A single tryptophan sits near one end of the binding site on this target, a DUF86 domain-containing protein from an unclassified Mesotoga. The rest of the site is mostly helical, rich in leucine and isoleucine and edged with charged side chains. The binder was a 93-residue helical minibinder. All structures and binding outcomes here were computed from modelled interfaces, and none was measured.

Target sequence: MRPDNAEKHIEEILRLIGEIEGFLQGVSFDEFEHKRSVNYSVLYALLLIGEQKHQVINAWLRREEMTV

Starting binder: SEDVLAALAAKIAALKAAALALKDAVKKKNKDNDDEVVEALKDLADTLEQAFTIVIVNRSKKDDDEDAELIEKLYKPLRHFFGSDVDKLLKSS

Computed backbone of the complex, before any changes:
């Protein structure tokens, strides 16, 4: 099994997006505006997506260097 | 604030579209898809920053000391990070 490192990070991005979508479907406008836990959960998931995006860039650059 | 949730949901949908485009570009095995990967990463980074900004701006309106500290410690460093690495990839374009 030789998984692509970039693809693994992209799949994690998609998983995290799905978690955010679930949060937003289950939350009323009042809950979103008043509940810190909802806002922090979305911020945390976005931060994790940003970290995964950085890992995709690194995996893409390392792949280019290895083939040179 | 009455449309903040709707704006965020729209950005999350755009973020998903960008991630799927990135997935497709990375899966292509030809020499010409480097530009597609870089463009998909730029779109992902831009959309991620926009979604993050929506939530941060909504939190800052609460005038809460801990929210202000969260904004300073998380948003400023990550905002720069969201865009700068992608801009380096696009420098040759």
């Amino acid at each position: 099994m030789r998984p692509d490192n970039a693809e693994k990070h992209i799949e994690e991005i998609l998983r995290l997006i799905g978690e955010i979508e679930g949060f937003l479907q289950g939350v009323s406008f009042d809950e979103f505006e008043h509940k810190r836990s909802v806002n922090y959960s979305v911020l945390y998931a976005l931060l994790l997506i940003g970290e995964q995006k950085h890992q995709v860039i690194n995996a893409w650059l390392r792949r280019e260097e290895m083939t040179v | 604030s009455e449309d903040v949730l709707a704006a965020l949901a729209a950005k999350i949908a755009a973020l998903k579209a960008a991630a799927l485009a990135l997935k497709d570009a990375v899966k292509k095995k030809n020499k010409d898809n480097d530009d597609e990967v870089v463009e998909a990463l730029k779109d992902l980074a831009d959309t991620l920053e926009q979604a993050f900004t929506i939530v941060i701006v909504n939190r800052s309106k609460k005038d809460d000391d801990e929210d202000a500290e969260l904004i300073e410690k998380l948003y400023k460093p990550l905002r720069h990070f969201f865009g700068s690495d992608v801009d380096k990839l696009l420098k040759s374009s």

At the start, the binder's first helix lay along the target from Phe32 to Ile10, and its second ran from Trp60 past Leu46 to Leu43. The third and fourth helices reached the target's Leu47, His54 and Ile57. Each trial made one mutation in the running best, initially this design.

The first trial, leucine 70 to aspartate, looked like a wash for predicted binding. Neither side chain made steady contact with the target from this spot on the third helix, which may be why the new charge was tolerated.

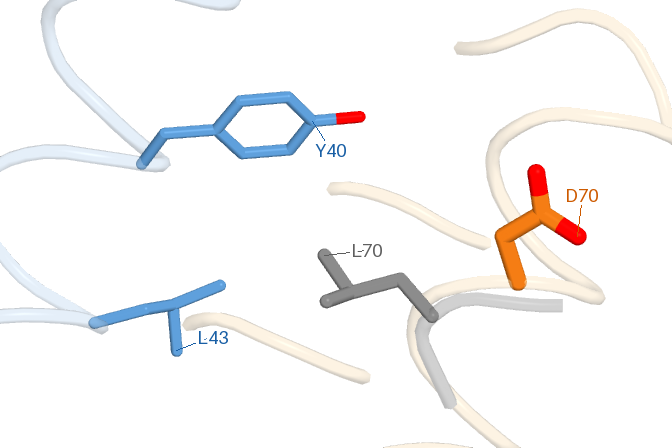
Leucine 70 to aspartate near the target's Tyr40 and Leu43, with the old side chain gray, the new one orange and target residues blue. Each close-up shows one of several predicted models, with close polar atoms joined by dashes; some don't hold up in repeat predictions, and the text doesn't count them.

Isoleucine 12 to phenylalanine was a neutral mutation in the model. On the first helix, the isoleucine had rested against the target's Ile20 and Glu21, while the ring touched Ile20 and Leu24. The binder's Leu8 lost its own contact with Leu24, so the extra bulk seemed mainly to redistribute the packing.

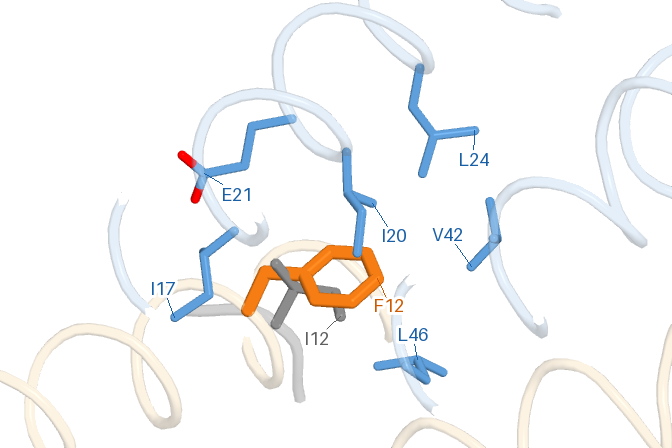
Isoleucine 12 to phenylalanine, with the target's Ile20, Glu21 and Leu24.

Next came valine 86 to isoleucine, which left computed binding about where it was. This fourth-helix valine only grazed the target's Lys53 and Ile57, and the slightly longer isoleucine merely brushed Ile57.

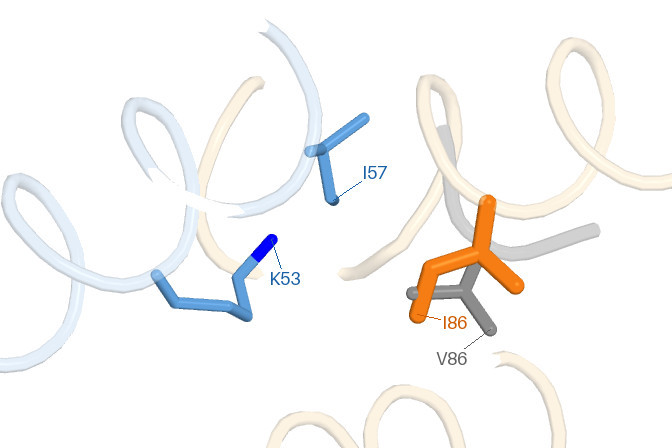
Valine 86 to isoleucine, beside the target's Lys53 and Ile57.

Changing alanine 51 to valine made the binder no better or worse in the prediction. Both residues leaned on the target's Leu46 from the second helix. There was apparently room for a branched side chain, but it found no new partner.

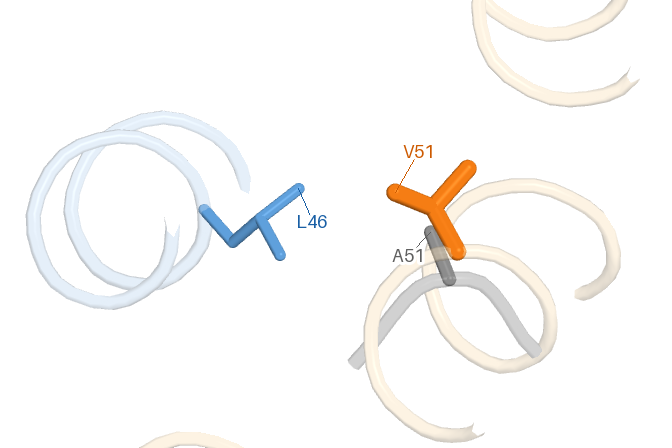
Alanine 51 to valine, facing the target's Leu46.

The phenylalanine 81 to tryptophan mutant was expected to bind much as the running best did. Either ring, at the end of the third helix, lay against the target's His54, so the larger one offered no evident advantage.

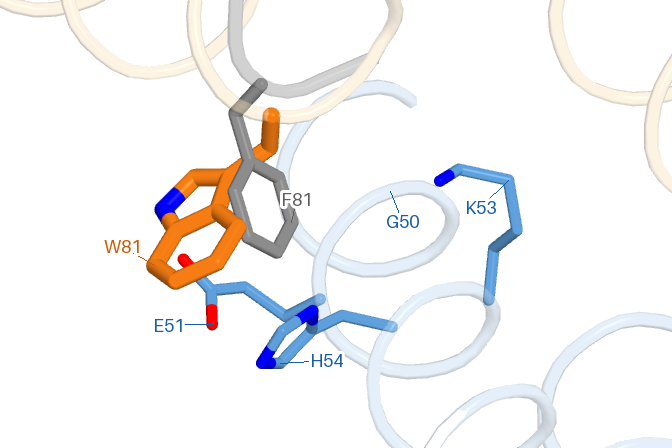
Phenylalanine 81 to tryptophan, near the target's Gly50, Glu51, Lys53 and His54.

Relative to the running best, leucine 20 to lysine was predicted to bind about the same. The first-helix leucine had sat against the target's Leu14, which the lysine hardly reached. That hydrophobic contact seemed dispensable, and the starting design still stood.

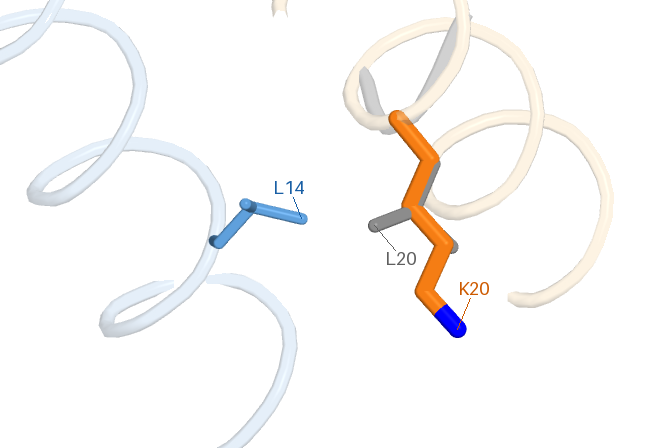
Leucine 20 to lysine, next to the target's Leu14.

Checked in silico, leucine 48 to asparagine looked like an upgrade. In the middle of the second helix, the leucine had nestled against the target's Leu46 and Ile49. The asparagine kept the Ile49 contact and formed a hydrogen bond to the backbone of Leu46. Elsewhere, the binder's Leu44 reached the target's Ile13, and its Asn58 and Arg59 hydrogen-bonded to the target's Glu33.

A polar group usually pays a price for leaving water to sit among hydrophobic residues. Here the backbone bond plausibly repaid it, though the other new contacts may have helped too. The design with Asn48 became the running best.

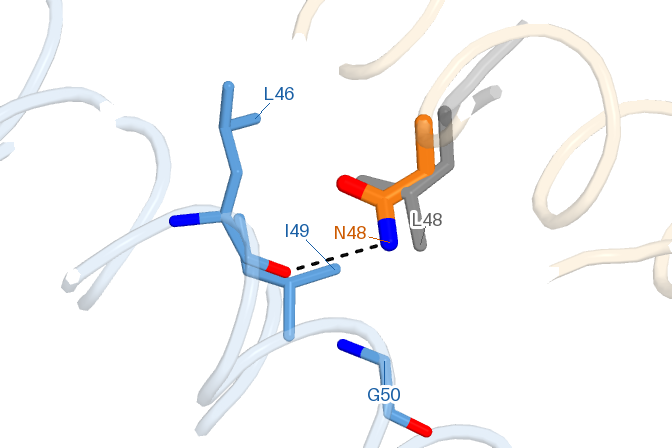
Leucine 48 to asparagine, with the target's Leu46, Ile49 and Gly50.

Phenylalanine 81 to arginine counted as neutral for modelled binding. In the new running best, the phenylalanine touched the target's Gly50, Glu51 and His54, and its backbone hydrogen-bonded to Lys53. Arginine traded all this for a salt bridge with Glu51, apparently an even exchange.

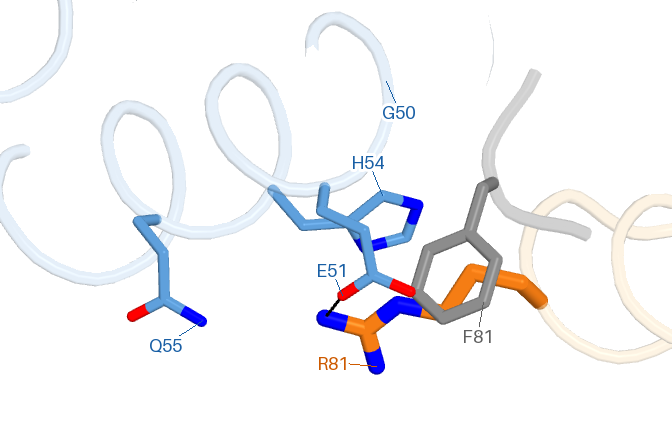
Phenylalanine 81 to arginine, near the target's Gly50, Glu51 and His54.

Turning lysine 23 to glutamate had little effect on predicted binding. The charge reversal on the first helix removed a salt bridge with the target's Glu11 but preserved packing against Ile10. Salt bridges at the edge of an interface compete with water, and this one probably contributed little.

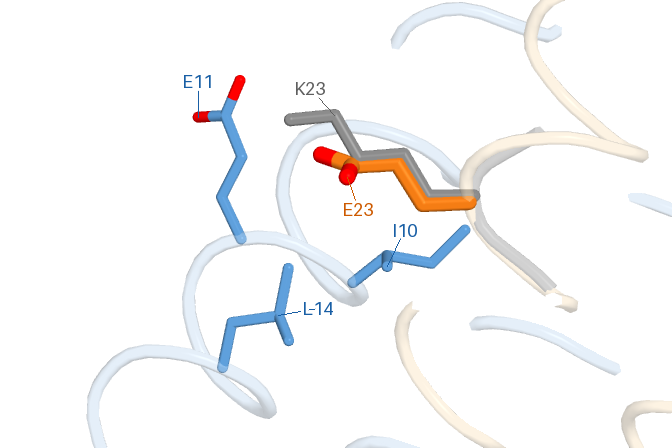
Lysine 23 to glutamate, with the target's Ile10, Glu11 and Leu14.

With the mutation of leucine 74 to valine, the design was computed to bind no differently. The third-helix leucine had reached the target's Leu47, while the shorter valine had no lasting contact. The binder's Asp67 meanwhile settled against the target's Tyr40, one of several shifts that may have offset the loss.

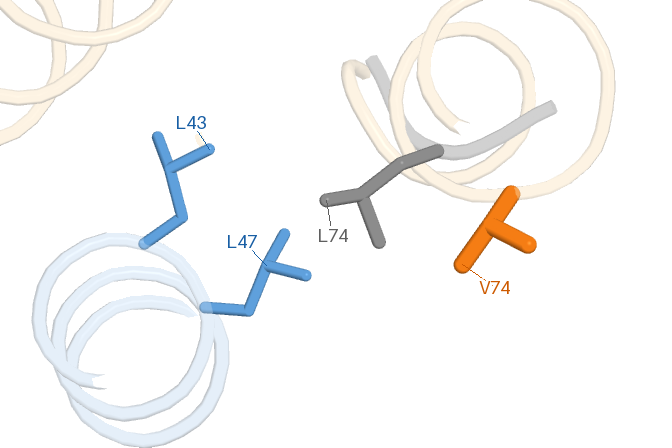
Leucine 74 to valine, near the target's Leu43 and Leu47.

The valine 37 to leucine mutant was predicted to hold the target about as tightly as the running best. Both side chains met the target's Trp60 from early in the second helix. The longer one gained no partner, and the binder's Leu41 slipped off the target's Val56.

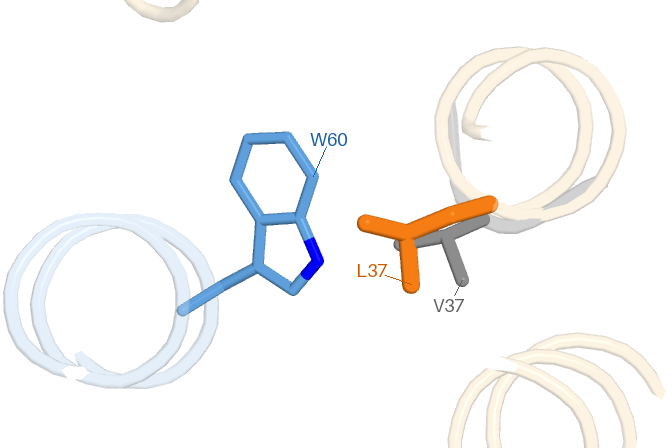
Valine 37 to leucine, against the target's Trp60.

Compared with the running best, phenylalanine 81 to glutamine came out level in modelled binding. Glutamine gave up the target's Gly50 and His54 but kept the Glu51 contact and the backbone hydrogen bond to Lys53. With aromatic, charged and neutral polar residues all faring alike, this position appeared permissive.

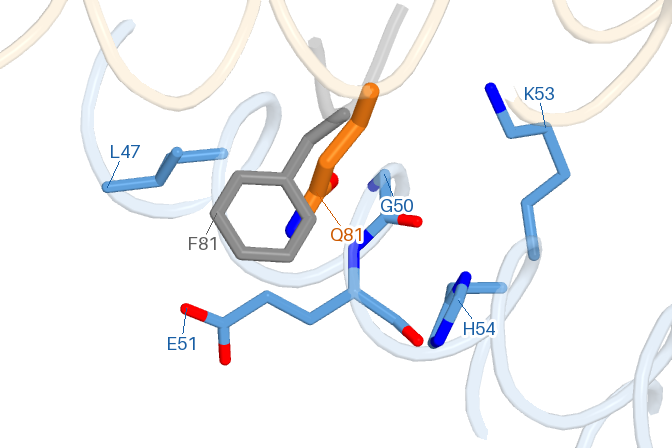
Phenylalanine 81 to glutamine, with the target's Gly50, Glu51, Lys53 and His54.

In silico, valine 37 to isoleucine looked like a wash. Isoleucine rested on the target's Trp60 just as valine and leucine had, suggesting that valine already covered the ring adequately.

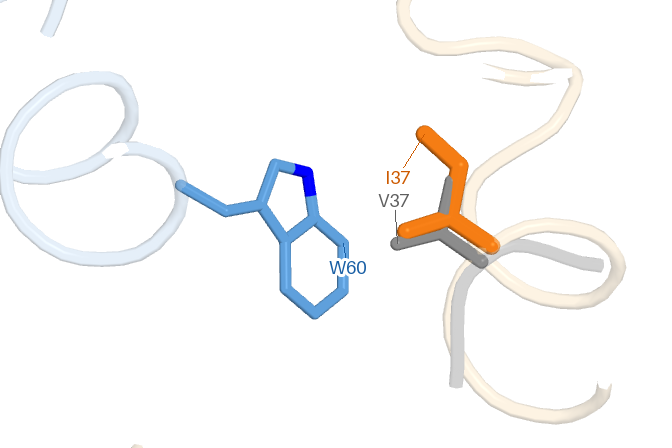
Valine 37 to isoleucine, beside the target's Trp60.

Phenylalanine 52 to methionine amounted to a neutral mutation for predicted binding. From the second helix, both residues covered the target's Leu43, Leu46 and Leu47, although the binder's Val55 lost touch with Leu43. A flexible hydrophobic chain could apparently stand in for the ring, and the running best still carried only the Asn48 mutation.

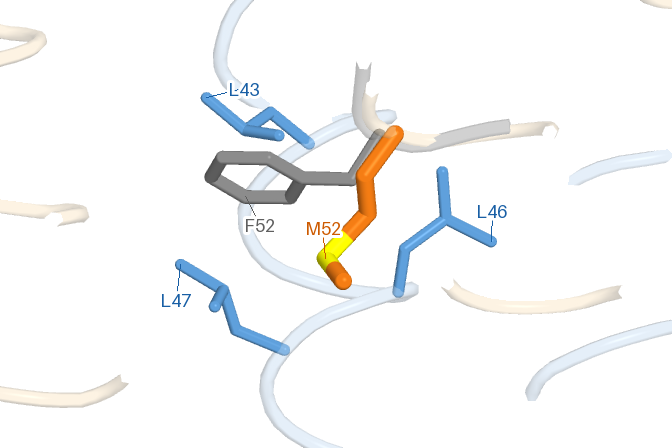
Phenylalanine 52 to methionine, over the target's Leu43, Leu46 and Leu47.

Then came leucine 78 to phenylalanine, which improved computed binding. From the third helix, the leucine had touched only the target's Leu47, whereas the phenylalanine spread across Tyr44, Leu47, Leu48 and Glu51. Along the same helix, the binder's Asp67 and Ile71 came to rest on the target's Tyr40, and Ile71 also met Leu43.

The broad ring probably covered hydrophobic surface that leucine had left open, and may have helped seat the whole helix. Phe78 was carried forward with Asn48 in the new running best.

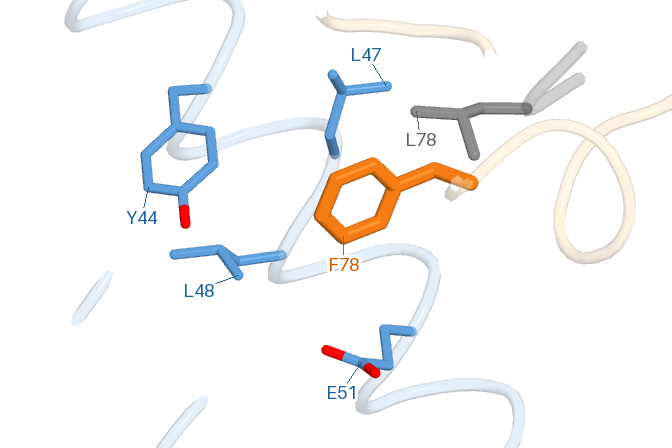
Leucine 78 to phenylalanine, with the target's Tyr44, Leu47, Leu48 and Glu51.

Mutating phenylalanine 52 to glutamate made the design bind worse in the prediction. Glutamate still touched the target's Leu43 and Leu46 but lost Leu47. The binder's Leu74 and Phe78 also came away from the target's Tyr44, and its Asp67 lost its packing on Tyr40. Since methionine had been tolerated, the likely problem was a charge pressed against leucines with nothing to pair with. Phe52 stayed.

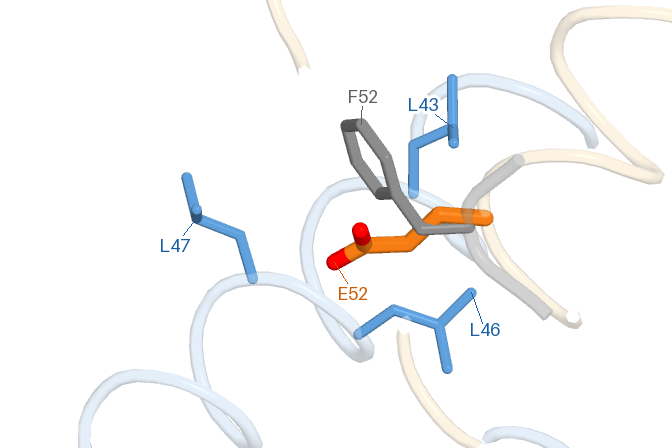
Phenylalanine 52 to glutamate, facing the target's Leu43, Leu46 and Leu47.

The best design overall combined leucine 48 to asparagine with leucine 78 to phenylalanine. It was predicted to bind better than the starting design, with a confidently modelled interface.

Final binder: SEDVLAALAAKIAALKAAALALKDAVKKKNKDNDDEVVEALKDLADTNEQAFTIVIVNRSKKDDDEDAELIEKLYKPFRHFFGSDVDKLLKSS

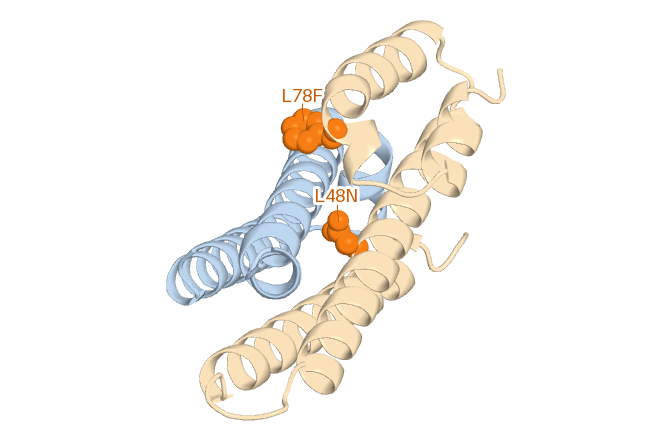
The final complex, with the target pale blue, the binder pale orange and the side chains that differ from the start as orange spheres.

The predictions favored a binder that covered the target's hydrophobic helical surface, especially from Leu43 to Ile49. Binder position 52 needed a sizeable nonpolar side chain, phenylalanine or methionine, over the target's Leu43, Leu46 and Leu47. Position 78 did better with an aromatic ring reaching the target's Tyr44 and Leu48. Position 48 favored asparagine, whose amide could bond to the target's backbone at Leu46.

Around this core, the first helix supplied hydrophobic packing from the target's Ile10 to Phe32, and valine, leucine or isoleucine at binder position 37 served equally against Trp60. Positions 20, 23 and 81 accepted quite different chemistry, while extra bulk at 12, 51 and 86 brought no predicted gain. What the models suggested avoiding was an unpaired charge, such as glutamate at 52, on the target's cluster of leucines.